User: The target is Plasmid stabilization protein.

Target sequence: MRAVVFTHHARSDLRRIMRFIARRSRSKALAETFIAAALARCHRMAVRATEVGRPRPDLGPGYRSLPFGRYLIIHCYEPDRLVIVRILSAYLNADPNAIRAADDDPDDA

Starting minibinder sequence: MPSYAAALRRARRRLRRVLRRRGVRDPEDIEAIESVLEAIFDELFESGEGSSFTTEEFEAFERVTEAVAA

In silico complex, binder last:
Amino acid sequence: MRAVVFTHHARSDLRRIMRFIARRSRSKALAETFIAAALARCHRMAVRATEVGRPRPDLGPGYRSLPFGRYLIIHCYEPDRLVIVRILSAYLNADPNAIRAADDDPDDA
Amino acid sequence: MPSYAAALRRARRRLRRVLRRRGVRDPEDIEAIESVLEAIFDELFESGEGSSFTTEEFEAFERVTEAVAA
Repeated sequence: MRAVVFTHHARSDLRRIMRFIARRSRSKALAETFIAAALARCHRMAVRATEVGRPRPDLGPGYRSLPFGRYLIIHCYEPDRLVIVRILSAYLNADPNAIRAADDDPDDA
Repeated sequence: MPSYAAALRRARRRLRRVLRRRGVRDPEDIEAIESVLEAIFDELFESGEGSSFTTEEFEAFERVTEAVAA
């Protein structure tokens, strides 16, 4: 049974997504519900007997992406944990260069 | 009970009306927000198109729809 671990960048991604949804929909309830659903998906991913998501060898060995709405959950299975690396807009196409460049969170500007 | 697909289409139309009433006009924003609703329902309900809701699923679906529309 794997624990779910969020990187610093993944937690920042979730905060950014929550702010975007709340602002653009003018609904805190929708934003909170989406974040809760995303977290629930991550925990279900960790409980499954099999590793889920599309393998992403372009991002590196062990990396996978799973769509959730218009976002991609970039993750990596380890023996004792599921690491959530990023949660990014599908507009980024999960390009290796875009993933590495996305370490520069737009909200840091 | 409506099929999951029909209920989702109805919820999306209701969401569009609420968004427009709140002044959300940008088509890209509306489409993005509708995808948010769909993702929420996909996680909560794990139902395929054409499936009927269980009572618990239907009640949860209604609660989410009301929260979004509030």

Model: Every structure and effect on binding here is a computed prediction, presumably a reasonable guess, and none is a measurement.

User: What happens with D29E, E31Q and E43D in the binder?

Model: This candidate is expected to reduce affinity sharply. Binder E43, on helix 2, lies against target A37, A40, R41 and F68 and forms salt bridges with R41 and R44. The shorter D43 reaches only R44. Neutral Q31 gives up the salt bridge to target R70, E29 switches its charge pairing from target R24 to R26, and the binder shifts position. Each substitution is conservative, yet together they rearrange the interface, and their effects cannot be separated.

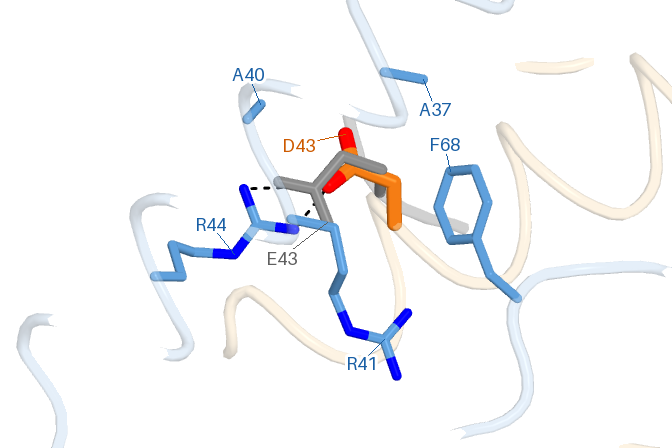
E43D beside target A37, A40, R41, R44 and F68, with the old side chain in gray, the new one in orange and target residues in blue. Only one of the repeated predictions is pictured each time, with dashes for its possible hydrogen bonds; some don't hold up in repeat predictions, and the text doesn't count them.

User: What does V68A do?

Model: Predicted affinity stays about the same, so the starting design remains the parent sequence. Binder V68, on helix 3, rests against target L30, while the smaller alanine only grazes L30 and S27. New hydrogen bonds, from binder A67 to target S27 and from binder R22 to the backbone of target S25, may offset the lost packing.

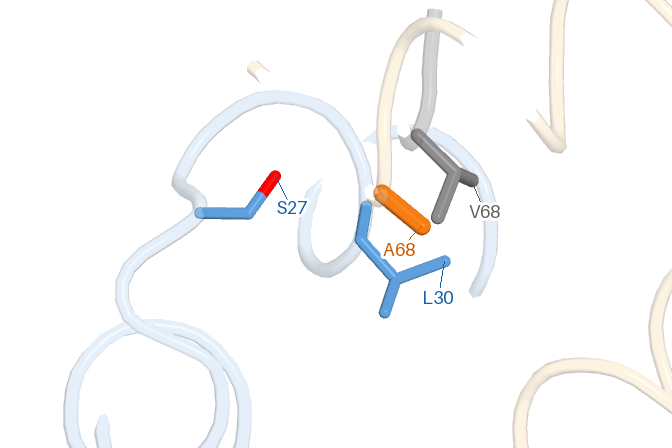
V68A with target S27 and L30.

User: How about A39F?

Model: It is expected to reduce affinity. Binder A39, on helix 2, sits against target F34 and F68. Phenylalanine keeps both and adds target A37, A38 and R41, but binder E43 loses its contact with F68. The ring may be crowding a surface that E43 already uses, so touching more of the target need not mean a better fit.

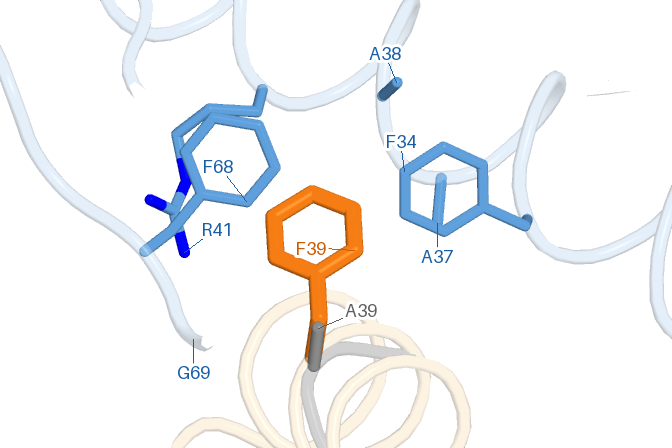
A39F among target F34, A37, A38, R41, F68 and G69.

User: And A6E, V36A and A39G together?

Model: The prediction is reduced affinity. Binder V36 fills a hydrophobic patch made of target I21, L30 and F34, of which alanine reaches only F34. G39 retains just glancing contacts where alanine met target F34 and F68, and glycine also tends to destabilize helices. Binder position 6 has no steady contact either way. Thinner packing along helix 2 is a plausible cause, though no single mutation is isolated.

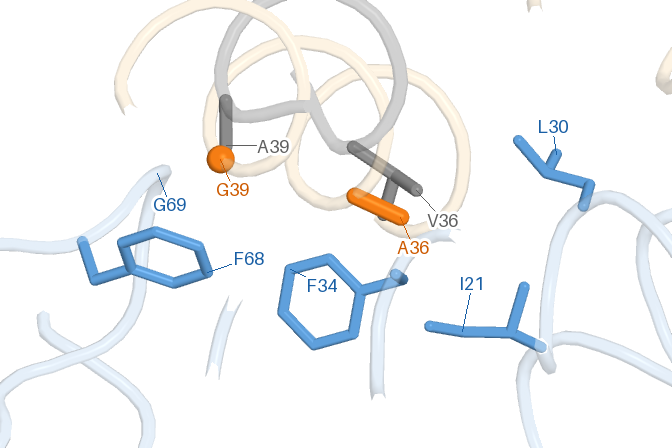
V36A and A39G with target I21, L30, F34, F68 and G69.

User: What comes of L37F, S47A and V64T?

Model: These are expected to enhance affinity, and all three enter the parent sequence. None of the original residues touches the target steadily, and among the new ones only F37 brushes target L30. Elsewhere, binder R22 and S35 gain hydrogen bonds to the target backbone at S25 and R70 respectively, and binder V24 picks up S25, while binder A39 loses target F34. The helices may settle a little differently, but the contacts do not reveal which mutation matters.

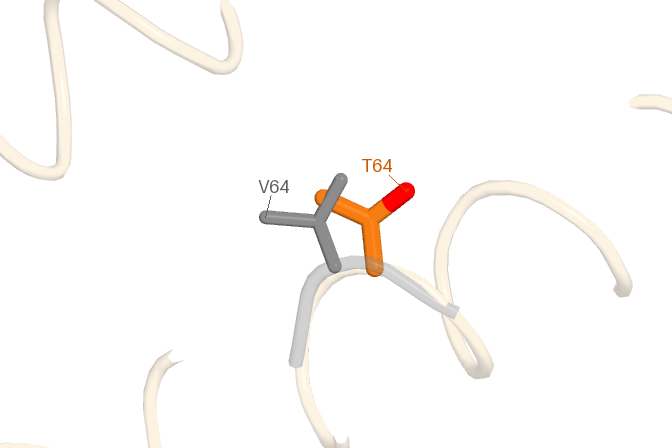
V64T, with no target residue near enough to be drawn.

User: On that parent sequence, what does V36L give?

Model: A large reduction in affinity is expected. Leucine still touches target I21 and F34 but trades L30 for Y71, and binder D29 and I33 both stop packing against target R24. Leucine is longer than valine and branches farther from the backbone, so it may nudge helix 2 out of its seat. Shape seems to matter here as well as hydrophobicity.

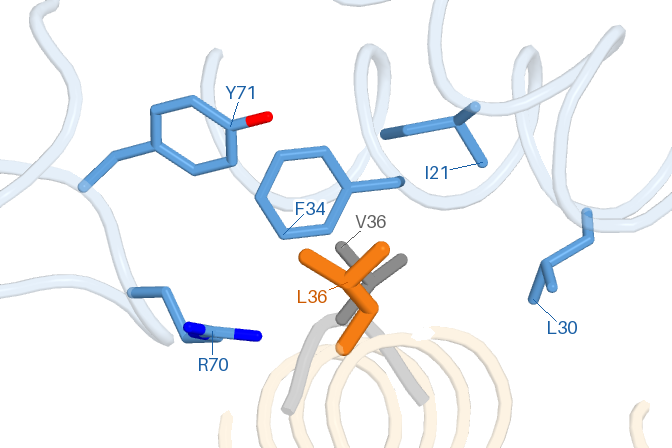
V36L with target I21, L30, F34, R70 and Y71.

User: What if V36L comes with A5P and V24F?

Model: That combination is also expected to reduce affinity greatly. Binder L36 again misses target L30, and binder D29 and I33 again lose their packing against target R24. In the binder's loop, F24 adds target R24 to the S25 and R26 that valine touches, while binder R22 stops resting on R26. Binder position 5 stays out of contact. V36L could account for a loss this large, though the others may contribute.

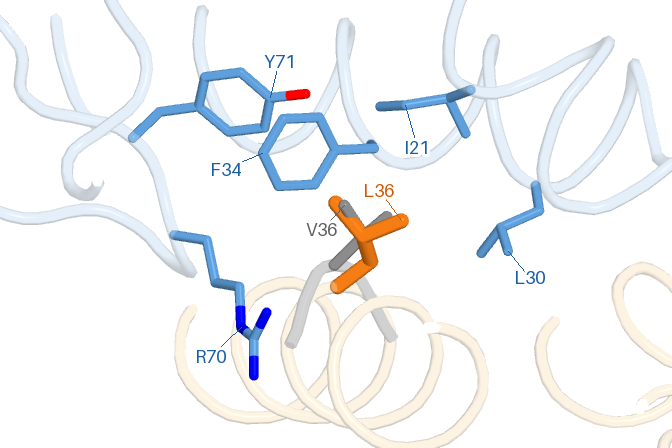
V36L in this candidate, near target I21, L30, F34, R70 and Y71.

User: How do V24F, G48A and V68A fare?

Model: Predicted affinity falls steeply. Binder F24 keeps target S25 and R26, but nearby binder R22 loses its hydrogen bond to S25 and its packing against R26. Binder A68 holds target L30, lets go of T33 and forms a backbone hydrogen bond to S27. Binder position 48 makes no steady contact. Since V68A changes little in the starting design, suspicion leans toward V24F.

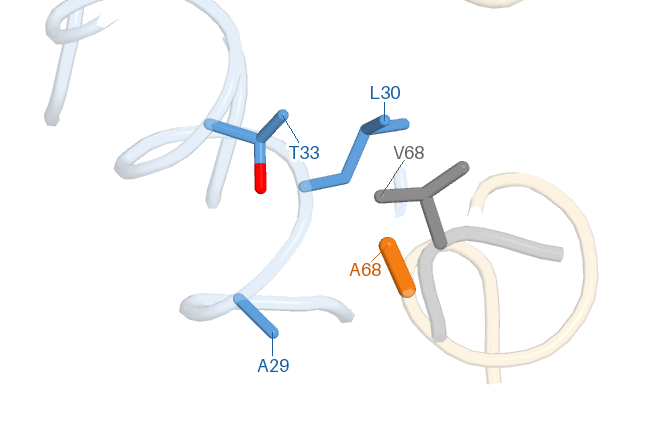
V68A with target A29, L30 and T33.

User: What about V24F with E28R and T54S?

Model: This set is expected to reduce affinity substantially. Binder F24 now only skims target S25 and R26, and binder R22 suffers the same losses as in the previous candidate. Binder R28 lightly touches target R24, a like charge, where glutamate has no steady contact, and position 54 stays off the interface. A new salt bridge from binder D42 to target R41 apparently fails to compensate.

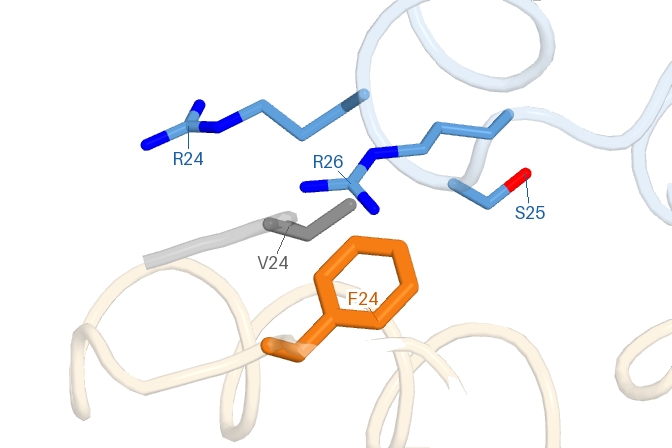
V24F beside target R24, S25 and R26.

User: And V24F alone?

Model: By itself it is expected to cause a large reduction in affinity. Phenylalanine touches target S25 and R26 just as valine does, but binder R22 loses its hydrogen bond to S25 and its packing against R26, and binder A32 leaves target R70. The ring probably takes up room its neighbors need to approach the target. This mutation would suffice to explain the losses in the combinations containing it.

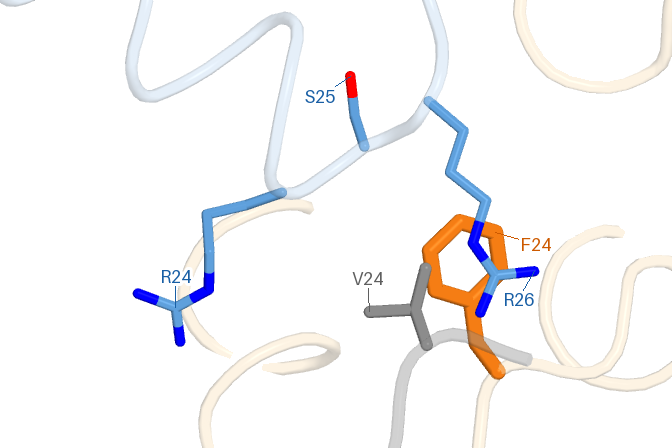
The single mutation V24F with target R24, S25 and R26.

User: What is the effect of L19Y, I33L and S35H?

Model: They are expected to reduce affinity. Binder Y19 extends beyond leucine's contact with target S25 to reach L30 and hydrogen bond with S27. However, binder L33 keeps only target S25 and drops R24, and binder H35 leans on target R70 without serine's hydrogen bond to its backbone. Binder R22 and V24 also lose packing against target R26. The tyrosine's gains seem too small to cover these losses.

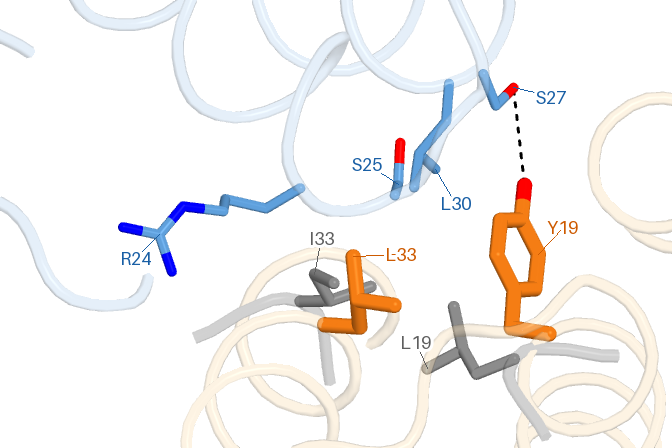
L19Y and I33L with target R24, S25, S27 and L30.

User: What do R22W, E46T and A67V do?

Model: Expected affinity is much reduced. In the parent sequence, binder R22 hydrogen bonds with target S25 and R26, binder E46 pairs with target R44, and binder A67 grazes target A29. The candidate cannot be placed reliably on the target, so its contacts are unknown. Removing polar anchors at both ends of the interface is a possible explanation.

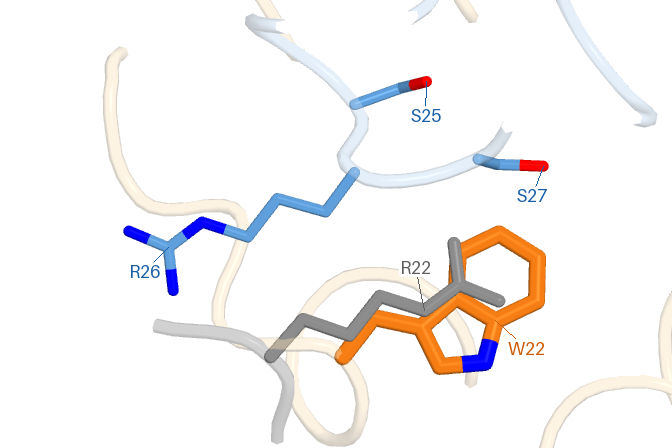
R22W laid onto the parent sequence's pose, with target S25, R26 and S27.

User: How does A69L turn out?

Model: It is expected to enhance affinity, and it joins the parent sequence. Neither alanine nor leucine at this position near the end of helix 3 touches the target steadily, so the contacts do not explain the gain. Leucine might steady the binder's own fold beside V68, but that is conjecture.

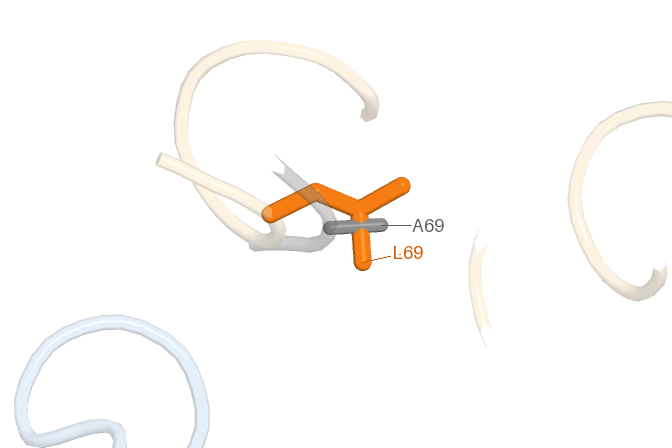
A69L, with no target residue close enough to show.

User: With L69 in place, what about V24F, D42S and V68A?

Model: A steep drop in affinity is predicted. Binder S42 gains a hydrogen bond to target R41, where aspartate has no steady contact, and binder A68 again swaps target T33 for a backbone hydrogen bond to S27. Binder F24 keeps valine's partners, yet binder L19, R22 and A32 lose packing against target S25, R26 and R70 respectively. This resembles the disturbance from V24F alone.

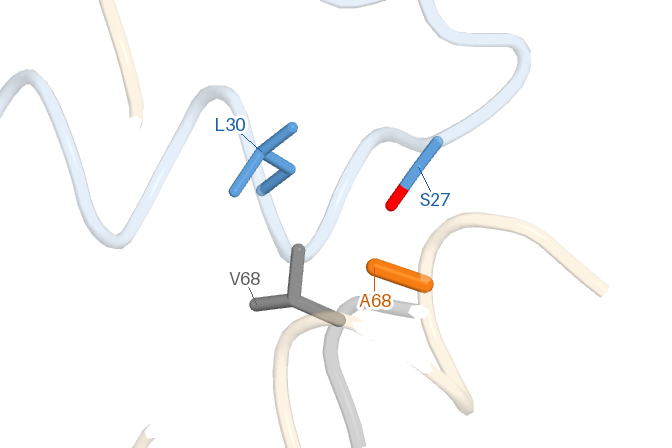
V68A with target S27 and L30, the old binder laid onto the new pose.

User: What follows from L19A, D29Q and I40Y?

Model: The candidate is expected to reduce affinity severely. Binder A19 no longer reaches target S25. Binder Q29 stays against target R24 and hydrogen bonds to the backbone of S25, but lacks the charge for aspartate's salt bridge. Binder I40 packs against target T33 and F34, whereas tyrosine finds no steady contact, perhaps because it is too bulky. The binder shifts, and the blame cannot be assigned to one mutation.

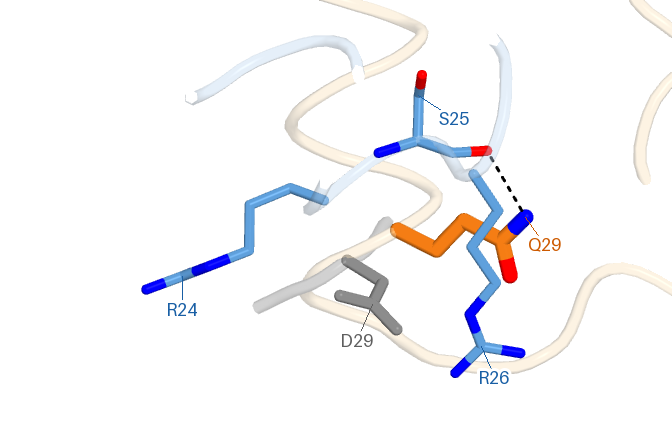
D29Q with target R24, S25 and R26, the old binder laid onto the new pose.

User: What does I33Y do on its own?

Model: It is expected to reduce affinity by a wide margin. Binder I33 nestles against target R24 and S25. Tyrosine leaves R24, hydrogen bonds to the backbone of S25 and reaches target L30. The binder moves, so its D26 and E28 pair with target R24, while its L19 and R22 lose contacts with target S25 and R26. The ring probably cannot fit the original arrangement, and the new salt bridges do not appear to repay the move.

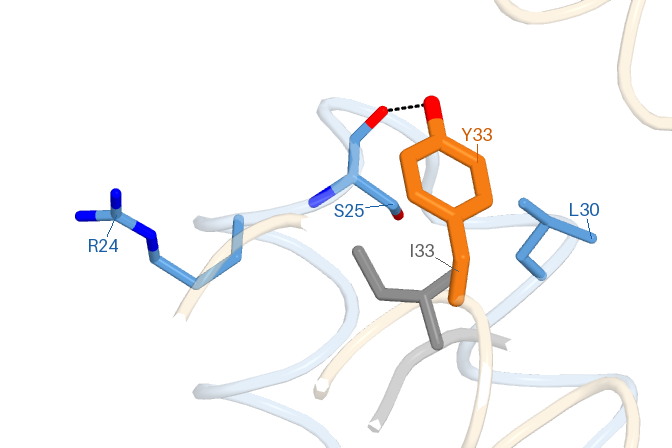
I33Y with target R24, S25 and L30.

User: And E31K, E43M and E46D?

Model: Reduced affinity is the expectation. Binder M43 preserves glutamate's packing against target A37, A40, R41 and F68 and still touches R44, but cannot form salt bridges with either arginine. The shorter binder D46 loses target R44, and binder K31 loses a faint contact with target Y91. With the packing largely intact, lost charge pairing is the likeliest cause.

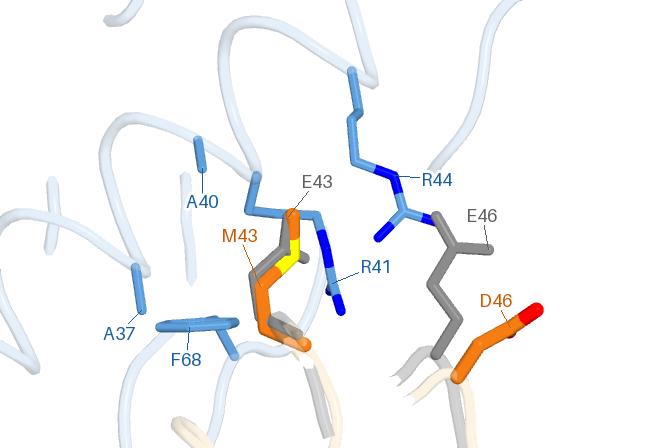
E43M and E46D with target A37, A40, R41, R44 and F68.

User: What does V24F alone do now that the parent sequence carries A69L?

Model: Here too it is expected to reduce affinity strongly. Binder F24 still touches target S25 and R26, but binder L19, R22 and D29 lose packing against target S25, R26 and R24 respectively. A similar penalty in both backgrounds suggests a local problem of size.

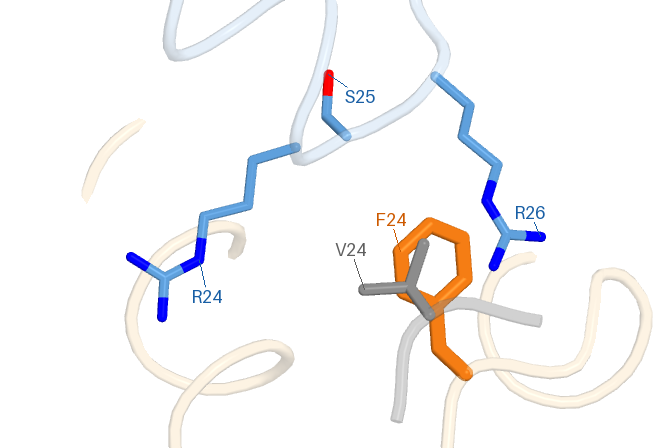
V24F in the binder carrying L69, with target R24, S25 and R26.

User: What about E28R alone?

Model: It is expected to leave affinity essentially unchanged, and the parent sequence keeps E28. Neither side chain at this helix 2 position contacts the target steadily, which probably explains why reversing the charge is tolerated. That also fits V24F being the main liability in the earlier candidate containing both.

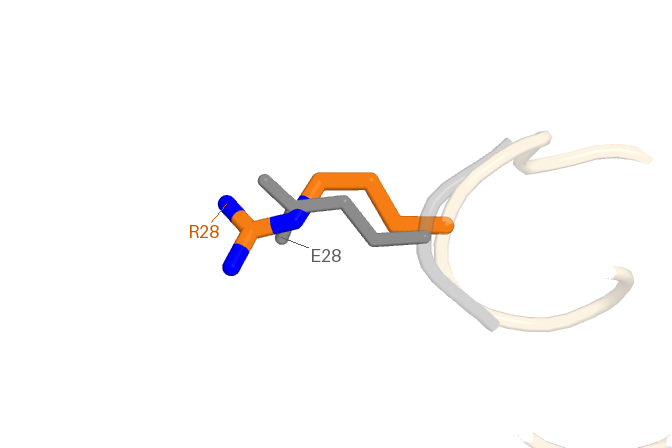
E28R, with no target residue near enough to appear.

User: Which design comes out best overall?

Model: The one carrying L37F, S47A, V64T and A69L, which together are expected to enhance affinity greatly over the start. Its interface is predicted with confidence, although none of the mutated residues is among its main contacts.

Final sequence: MPSYAAALRRARRRLRRVLRRRGVRDPEDIEAIESVFEAIFDELFEAGEGSSFTTEEFEAFERTTEAVLA

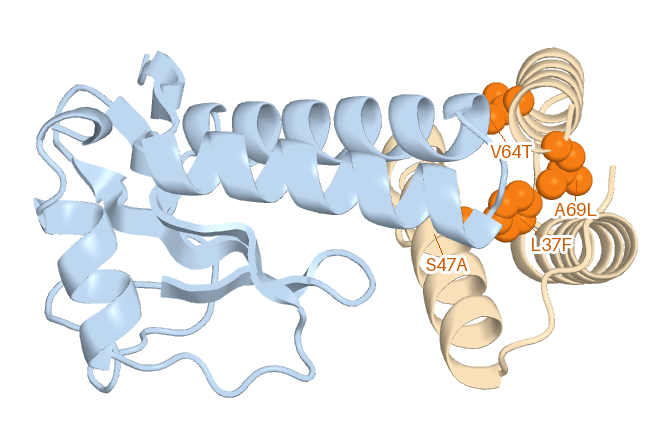
The whole final complex, with the target in pale blue, the binder in pale orange and side chains that differ from the start as orange spheres.

User: What does this target want from a binder?

Model: The predictions favor compact hydrophobic side chains along helix 2: V36 against target I21, L30 and F34, A39 against target F34 and F68, and I40 against target T33 and F34. Binder V68 adds packing against target L30 and T33, though alanine is tolerated there in the starting design.

Around that center they favor acidic residues facing arginines, with binder D29 at target R24, binder E43 at target R41 and R44, and binder E46 at R44. Glutamate's reach and charge both seem useful at 43 and 46, though that evidence comes from combined mutations. Binder L19, R22, V24 and I33 enclose target R24 to R26, and binder S35 hydrogen bonds to the backbone of target R70.

They disfavor the aromatic replacements at binder positions 24, 33 and 39, leucine at 36, and probably shrinking 36 and 39 together. The predicted gains come from keeping the main contacts and varying positions outside them.